Substitutions in a minibinder against a nuclear transport factor 2 family protein

The target is a nuclear transport factor 2 family protein from Pseudomonadota, or possibly one domain of it.

Target sequence: MATTSIDELKIQTFMAMKEGWERKDWRQCADLMAEDGILHSVMLEPCKGRENFYERIRKTEKPNKSVTLHIRSIGVAGGVLFVERNDEIILNGISRFIPTVGILEFSGEKISYWREYYDRATLLAAIQEPAHG

Starting binder sequence: GATPEELAEAEALLAEINAIENQFLPLVDEDELIDLGEGKAELASKVQAFNEMSAEERAQVIRDQREYIRALREFLEEKRREAAQ

Predicted structure:
Amino acid sequence: MATTSIDELKIQTFMAMKEGWERKDWRQCADLMAEDGILHSVMLEPCKGRENFYERIRKTEKPNKSVTLHIRSIGVAGGVLFVERNDEIILNGISRFIPTVGILEFSGEKISYWREYYDRATLLAAIQEPAHG
Amino acid sequence: GATPEELAEAEALLAEINAIENQFLPLVDEDELIDLGEGKAELASKVQAFNEMSAEERAQVIRDQREYIRALREFLEEKRREAAQ
Repeated sequence: MATTSIDELKIQTFMAMKEGWERKDWRQCADLMAEDGILHSVMLEPCKGRENFYERIRKTEKPNKSVTLHIRSIGVAGGVLFVERNDEIILNGISRFIPTVGILEFSGEKISYWREYYDRATLLAAIQEPAHG
Repeated sequence: GATPEELAEAEALLAEINAIENQFLPLVDEDELIDLGEGKAELASKVQAFNEMSAEERAQVIRDQREYIRALREFLEEKRREAAQ
């Protein structure tokens, strides 16, 4: 029987995170993190722990908001998962795109350290735009 | 419609709002950053609609911009004090 490689399992874990995020299933997202797993948006303080991660991500939910993680490239190098995305935030029918690189380390099947690199100035500028027709 | 003076003032105030909001980039979480950006977006939308407003409505938008700037500066000072702790 062919087995799924360790690298394929890491990719599948991120695909499950993407699915959970897009469905707003914050518990599914949190369950993919190790108990002591870290989310670190590099310009901010790290978010340490699965339950702190859960609390942080569920607070991003807003009425009339959806998020789609458009993966541009994904792959494993040196045991670390790299995910280039162009994340789409739709709020009140208006799309905003945020180019993001995620770097994910694993402990067993769980995410132990998730770094997120994106330009917060670009995010603010996109949000500041008046409504487009 | 809107006078050139009103448009220049409203645009100058939007530029000031943008400059202050960028000072929050290292100080606030994503939720707070979204709230800030939406605040500017709302005022910018009103300025875009200036020619559809009465003179009194345009004056109120300009007062709202100035009050928002005052609130932003107070909030920025608060965040800077928190970061210094």

All structures and binding effects described here are computed predictions, not experimental findings.

Round 1 makes E21Q and P26V in the starting binder, the first template, and predicted binding deteriorates sharply. In the template, E21 on helix 1 hydrogen-bonds to target Q128, and loop residue P26 grazes target M43. The variant cannot be placed reliably on the target. Losing proline may loosen the loop, but the two effects cannot be separated, and neither substitution is kept.

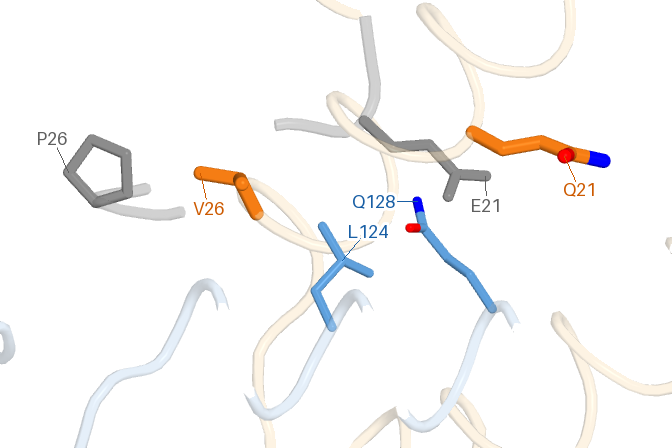
E21Q and P26V overlaid on the template's pose near target L124 and Q128, with old side chains gray, new ones orange and target residues blue. Here and below, any dashes link polar atoms that lie close in one sampled model; the description keeps to bonds found in a majority of the models.

In round 2, applying V28I and L43F to the template strongly disfavors modelled binding. Binder V28 forms a backbone hydrogen bond with target R120, while binder L43 on helix 2 has no lasting target contact. The larger side chains might disturb the loop or the binder's own packing, but no dependable complex emerges to show this. Both are discarded.

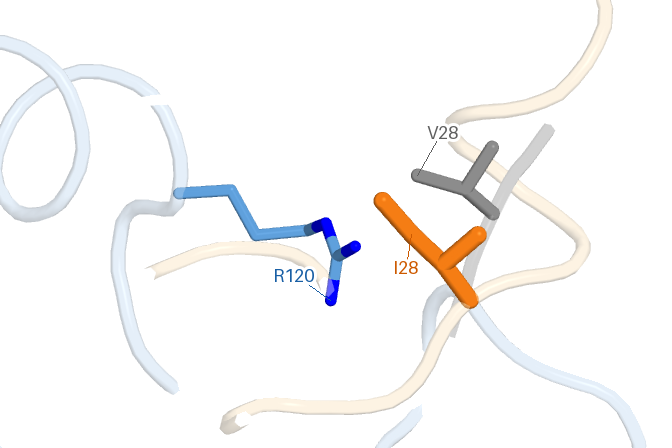
V28I beside target R120.

When G37A and K40Y are made in round 3, predicted recognition of the target improves greatly. On helix 2, G37 only brushes target L124, I127 and Q128, whereas A37 rests against I127. Y40 lies against target Q128, as the lysine did. Elsewhere, binder E21 gains packing with target L124, and binder D29 and E30 gain salt bridges to target R56 and K65, respectively. Alanine may steady the helix, and the tyrosine ring may offer the glutamine a broader surface. This variant becomes the template.

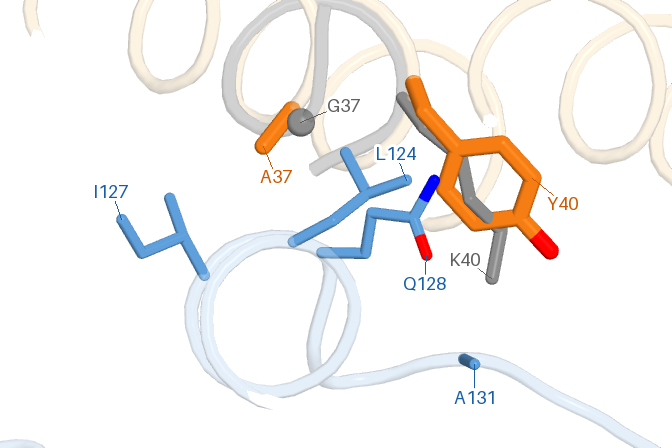
G37A and K40Y with target L124, I127 and Q128.

The computed effect of E30D and A37S in round 4 is a large reduction in binding. Binder position 30 trades its salt bridge to target K65 for one to R120, also contacting Y118 and L123. Binder S37 hydrogen-bonds to the backbone of target L124. Despite these and other new contacts, binder L25 loses target M43 and binder D29 loses target R56, so the rearrangement may cost more than it returns. The template stands.

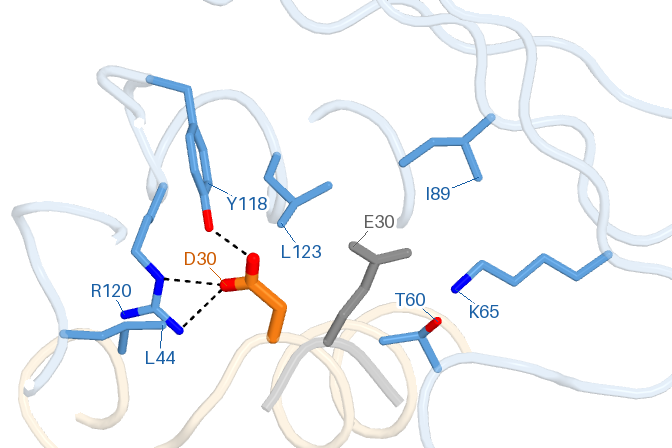
E30D with target K65, Y118, R120 and L123.

After L14Y and E38D in round 5, predicted binding deteriorates markedly. Binder L14 has no consistent target contact, and E38 only skims target L91, N92 and I127. The variant has no trustworthy placement, and these sparse contacts do not explain the loss. Neither substitution is retained.

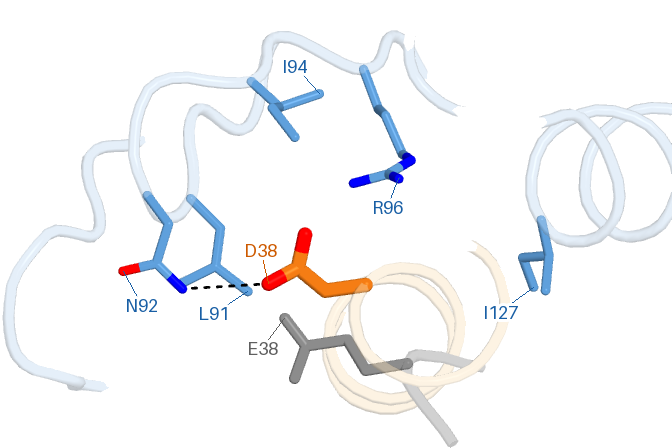
E38D near target L91, N92 and I127.

Applied in round 6, A37V and Q48R heavily disfavor computed binding. In the template, A37 sits against target I127, while Q48 makes no persistent contact. The variant's bound arrangement is uncertain, but valine, branched near the backbone, may fit this close approach poorly. Both are dropped.

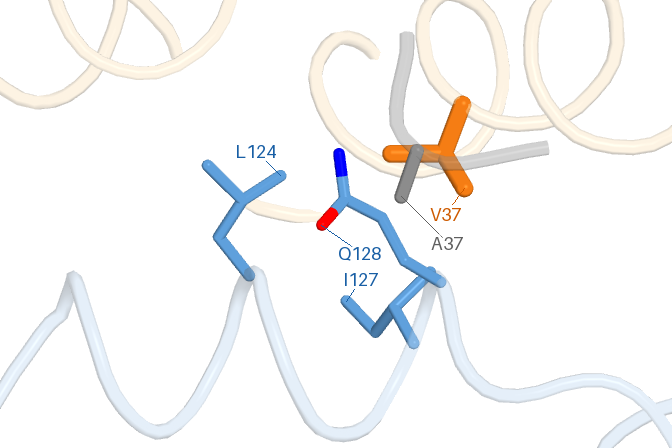
A37V with target L124, I127 and Q128.

With E11T, E21R and P26L in round 7, recognition is expected to deteriorate severely. Binder E11 has no steady partner, E21 meets target L124 and hydrogen-bonds to Q128, and binder P26 lightly touches target M43 and L44. No convincing complex results. Charge reversal at position 21 could be responsible, as could the loss of proline shared with round 1. The template is unchanged.

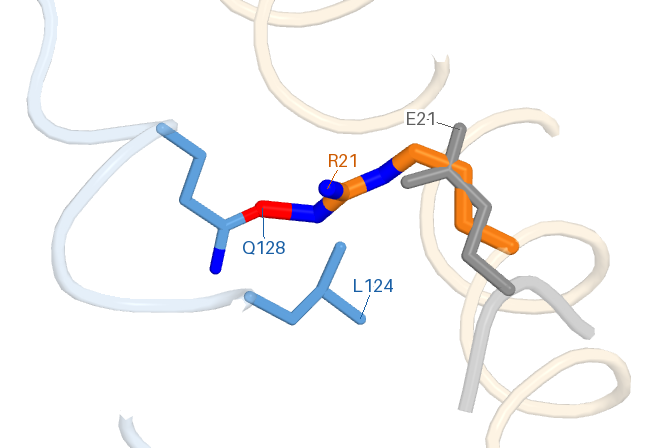
E21R beside target L124 and Q128.

In round 8, N22Q and A37G leave predicted binding about as it was. Binder position 22 stays at the fringe of target A121 and L124, and G37 gives up alanine's packing against target I127. Binder I34 gains contact with target L91, while binder E21 loses target L124. Since restoring glycine costs little, K40Y probably supplied most of the round 3 gain, although N22Q could be compensating. The template keeps N22 and A37.

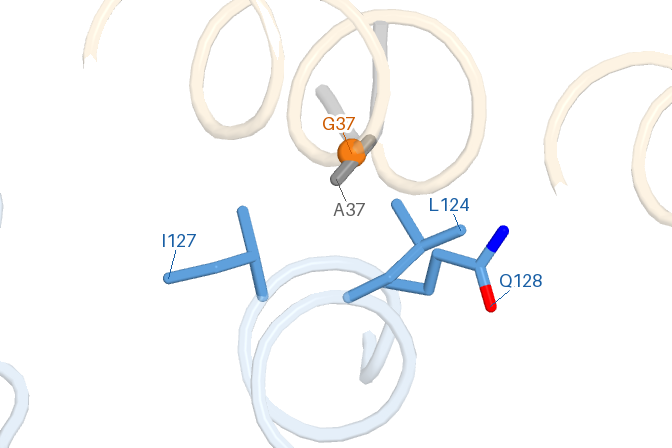
A37G with target L124, I127 and Q128.

Modelled binding after E11F and A37I in round 9 deteriorates steeply. Binder E11 lacks a stable contact, whereas A37 abuts target I127. Isoleucine may crowd that spot, as proposed for valine, though the variant yields no reliable structure to confirm it. Neither is carried forward.

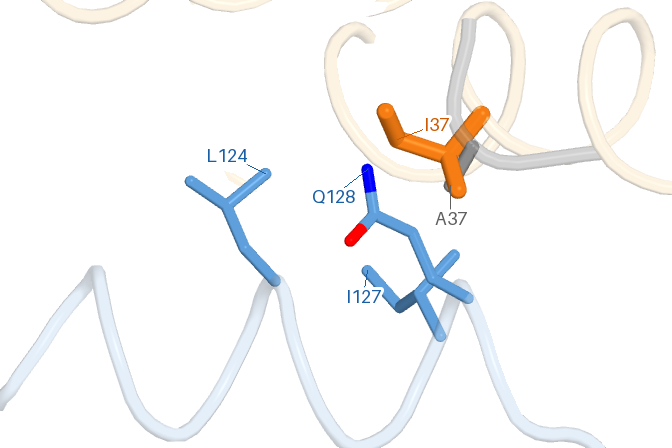
A37I with target L124, I127 and Q128.

Introduced in round 10, L33Y and D35Y strongly disfavor predicted binding. Binder L33 nestles against target R120 and L123, and binder D35 forms a salt bridge with target K62. Tyrosine may be too bulky at the first site and lacks the charge for the second. The variant finds no clear binding position and is set aside.

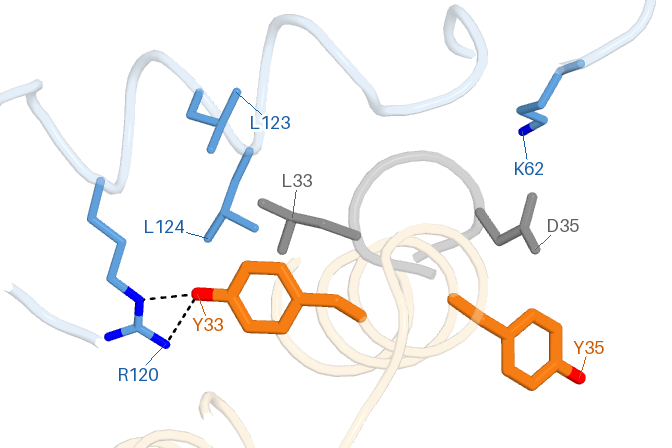
L33Y and D35Y with target K62, R120 and L123.

When round 11 makes L25R, L27I and A37T, computed recognition deteriorates greatly. Binder L25 lies against target M43, R120, A121 and L124, with a backbone hydrogen bond to R120. Binder L27 grazes target L44, and binder A37 meets target I127. The new pose is unresolved, but arginine would plausibly bring unwelcome charge to a largely nonpolar patch beside target R120, and threonine again adds branching at position 37. All are rejected.

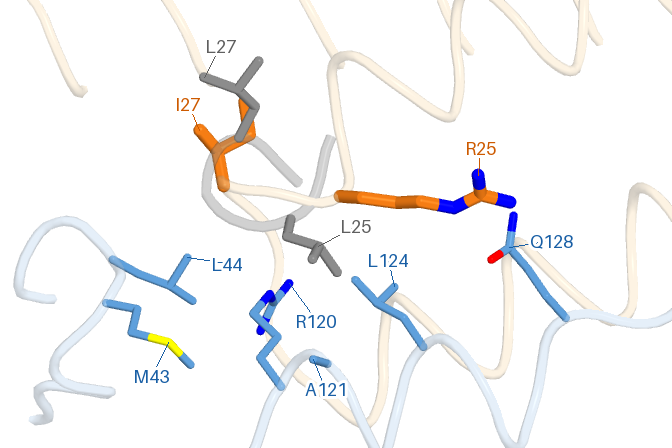
L25R and L27I with target M43, L44, R120, A121 and L124.

What V28G, D29P and A44L do in round 12 is sharply reduce predicted binding. In the template loop, V28 makes the backbone hydrogen bond to target R120 and D29 pairs with target R56; binder A44 has no regular contact. Flexible glycine beside rigid proline could reshape the loop, though the variant cannot be positioned with confidence. The template stays.

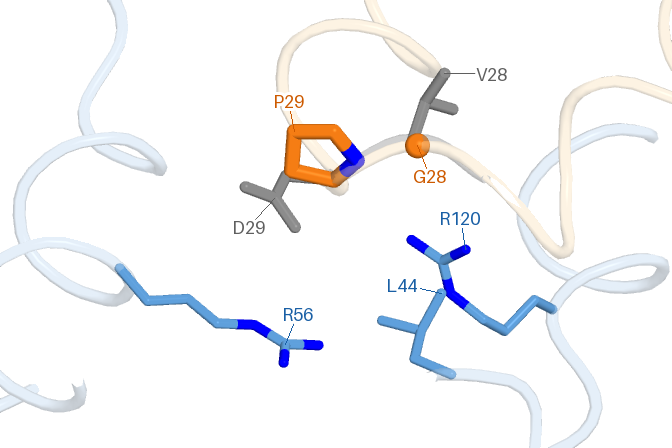
V28G and D29P overlaid on the template's pose near target L44, R56 and R120.

After L25N, D31W and E38N in round 13, modelled binding deteriorates by a wide margin. Binder D31 scarcely reaches target K59 and K62, but W31 lodges against target W21, I89, I98 and E116 and hydrogen-bonds to D87. Binder N38 engages target L91, I94 and R96, where glutamate made only glancing contacts. However, the binder shifts, N25 lacks leucine's contacts with target M43 and A121, and binder N18 and E21 lose their hydrogen bonds to target Q128. The new contacts apparently cannot offset these losses, and the variant is not kept.

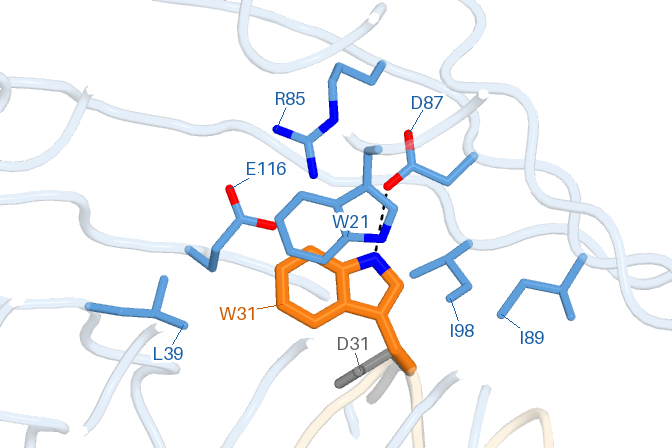
D31W with target W21, D87, I89, I98 and E116, the template overlaid on the variant's pose.

Applied to the template in round 14, E21Q, N22Q and D29N favor predicted binding. Binder Q21 preserves the packing with target L124 and the hydrogen bond to Q128, and binder Q22 remains peripheral. N29 gives up the salt bridge to target R56, which therefore seems dispensable. The contacts do not explain the gain, and no single substitution can be credited. Tolerance of E21Q here points to P26V as the likelier problem in round 1. This variant becomes the template.

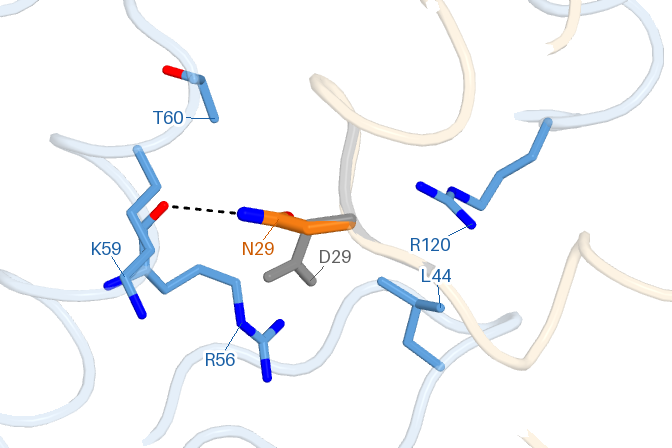
D29N near target R56, K59 and R120.

With I34V, E38F and A41G in round 15, recognition is predicted to deteriorate severely. Binder I34 lies against target K62, K65 and I127, while binder E38 and A41 meet target L91 and Q128, respectively. Trimming positions 34 and 41 may weaken this face of helix 2, although no credible complex is obtained. None is adopted.

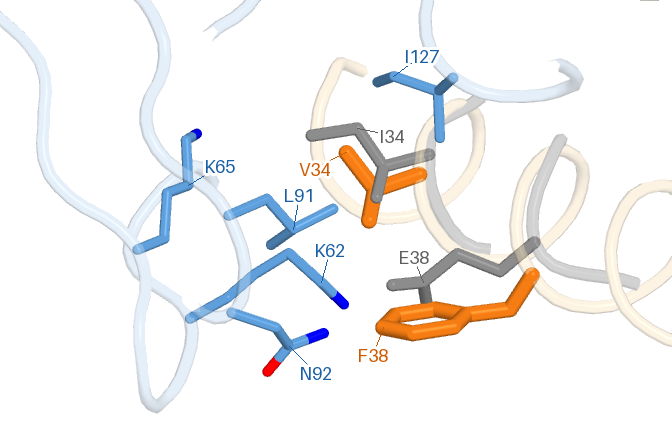
I34V and E38F overlaid on the template's pose near target K62, K65, L91 and I127.

In round 16, E38W and A41I greatly reduce computed binding. Binder position 38 moves its contact from target L91 to N92, and binder I41 meets target Q128 as alanine did. Farther away, binder Q21, L25 and L33 lose packing with target L124, M43 and R120, respectively, suggesting that the added bulk unseats the interface. Both are discarded.

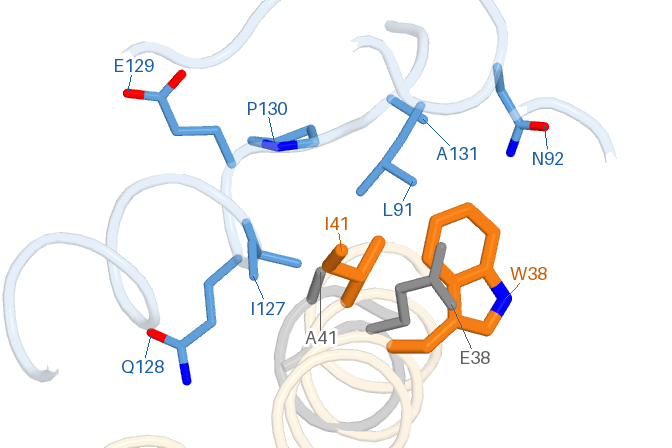
E38W and A41I with target L91, N92 and Q128.

The best design is the round 14 template, carrying E21Q, N22Q, D29N, G37A and K40Y. It is predicted to bind far better than the start, with a confidently modelled interface.

Final binder sequence: GATPEELAEAEALLAEINAIQQQFLPLVNEDELIDLAEGYAELASKVQAFNEMSAEERAQVIRDQREYIRALREFLEEKRREAAQ

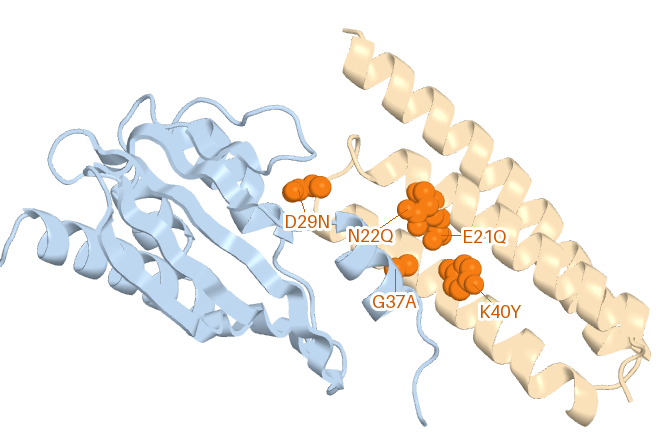
The final complex, with the target pale blue, the binder pale orange and side chains that differ from the start as orange spheres.

The predictions favor a binder that closely covers the target helix from R120 to Q128. On helix 1, amides at binder positions 18 and 21 hydrogen-bond to target Q128, and leucine at 25 covers target M43, A121 and L124. Binder L25 and V28 hold target R120 through backbone hydrogen bonds. On helix 2, the favored pattern is aliphatic L33 and I34, alanine or glycine at 37, tyrosine at 40 and alanine at 41, with acidic E30 and D35 facing target K65 and K62.

Although the substitutions were tested only in combinations, the predictions argue against anything larger than alanine at binder position 37, polar residues at 25, aromatic bulk at 38, and replacing P26 or V28 in the loop. They favor preserving the existing fit over adding contacts that displace it.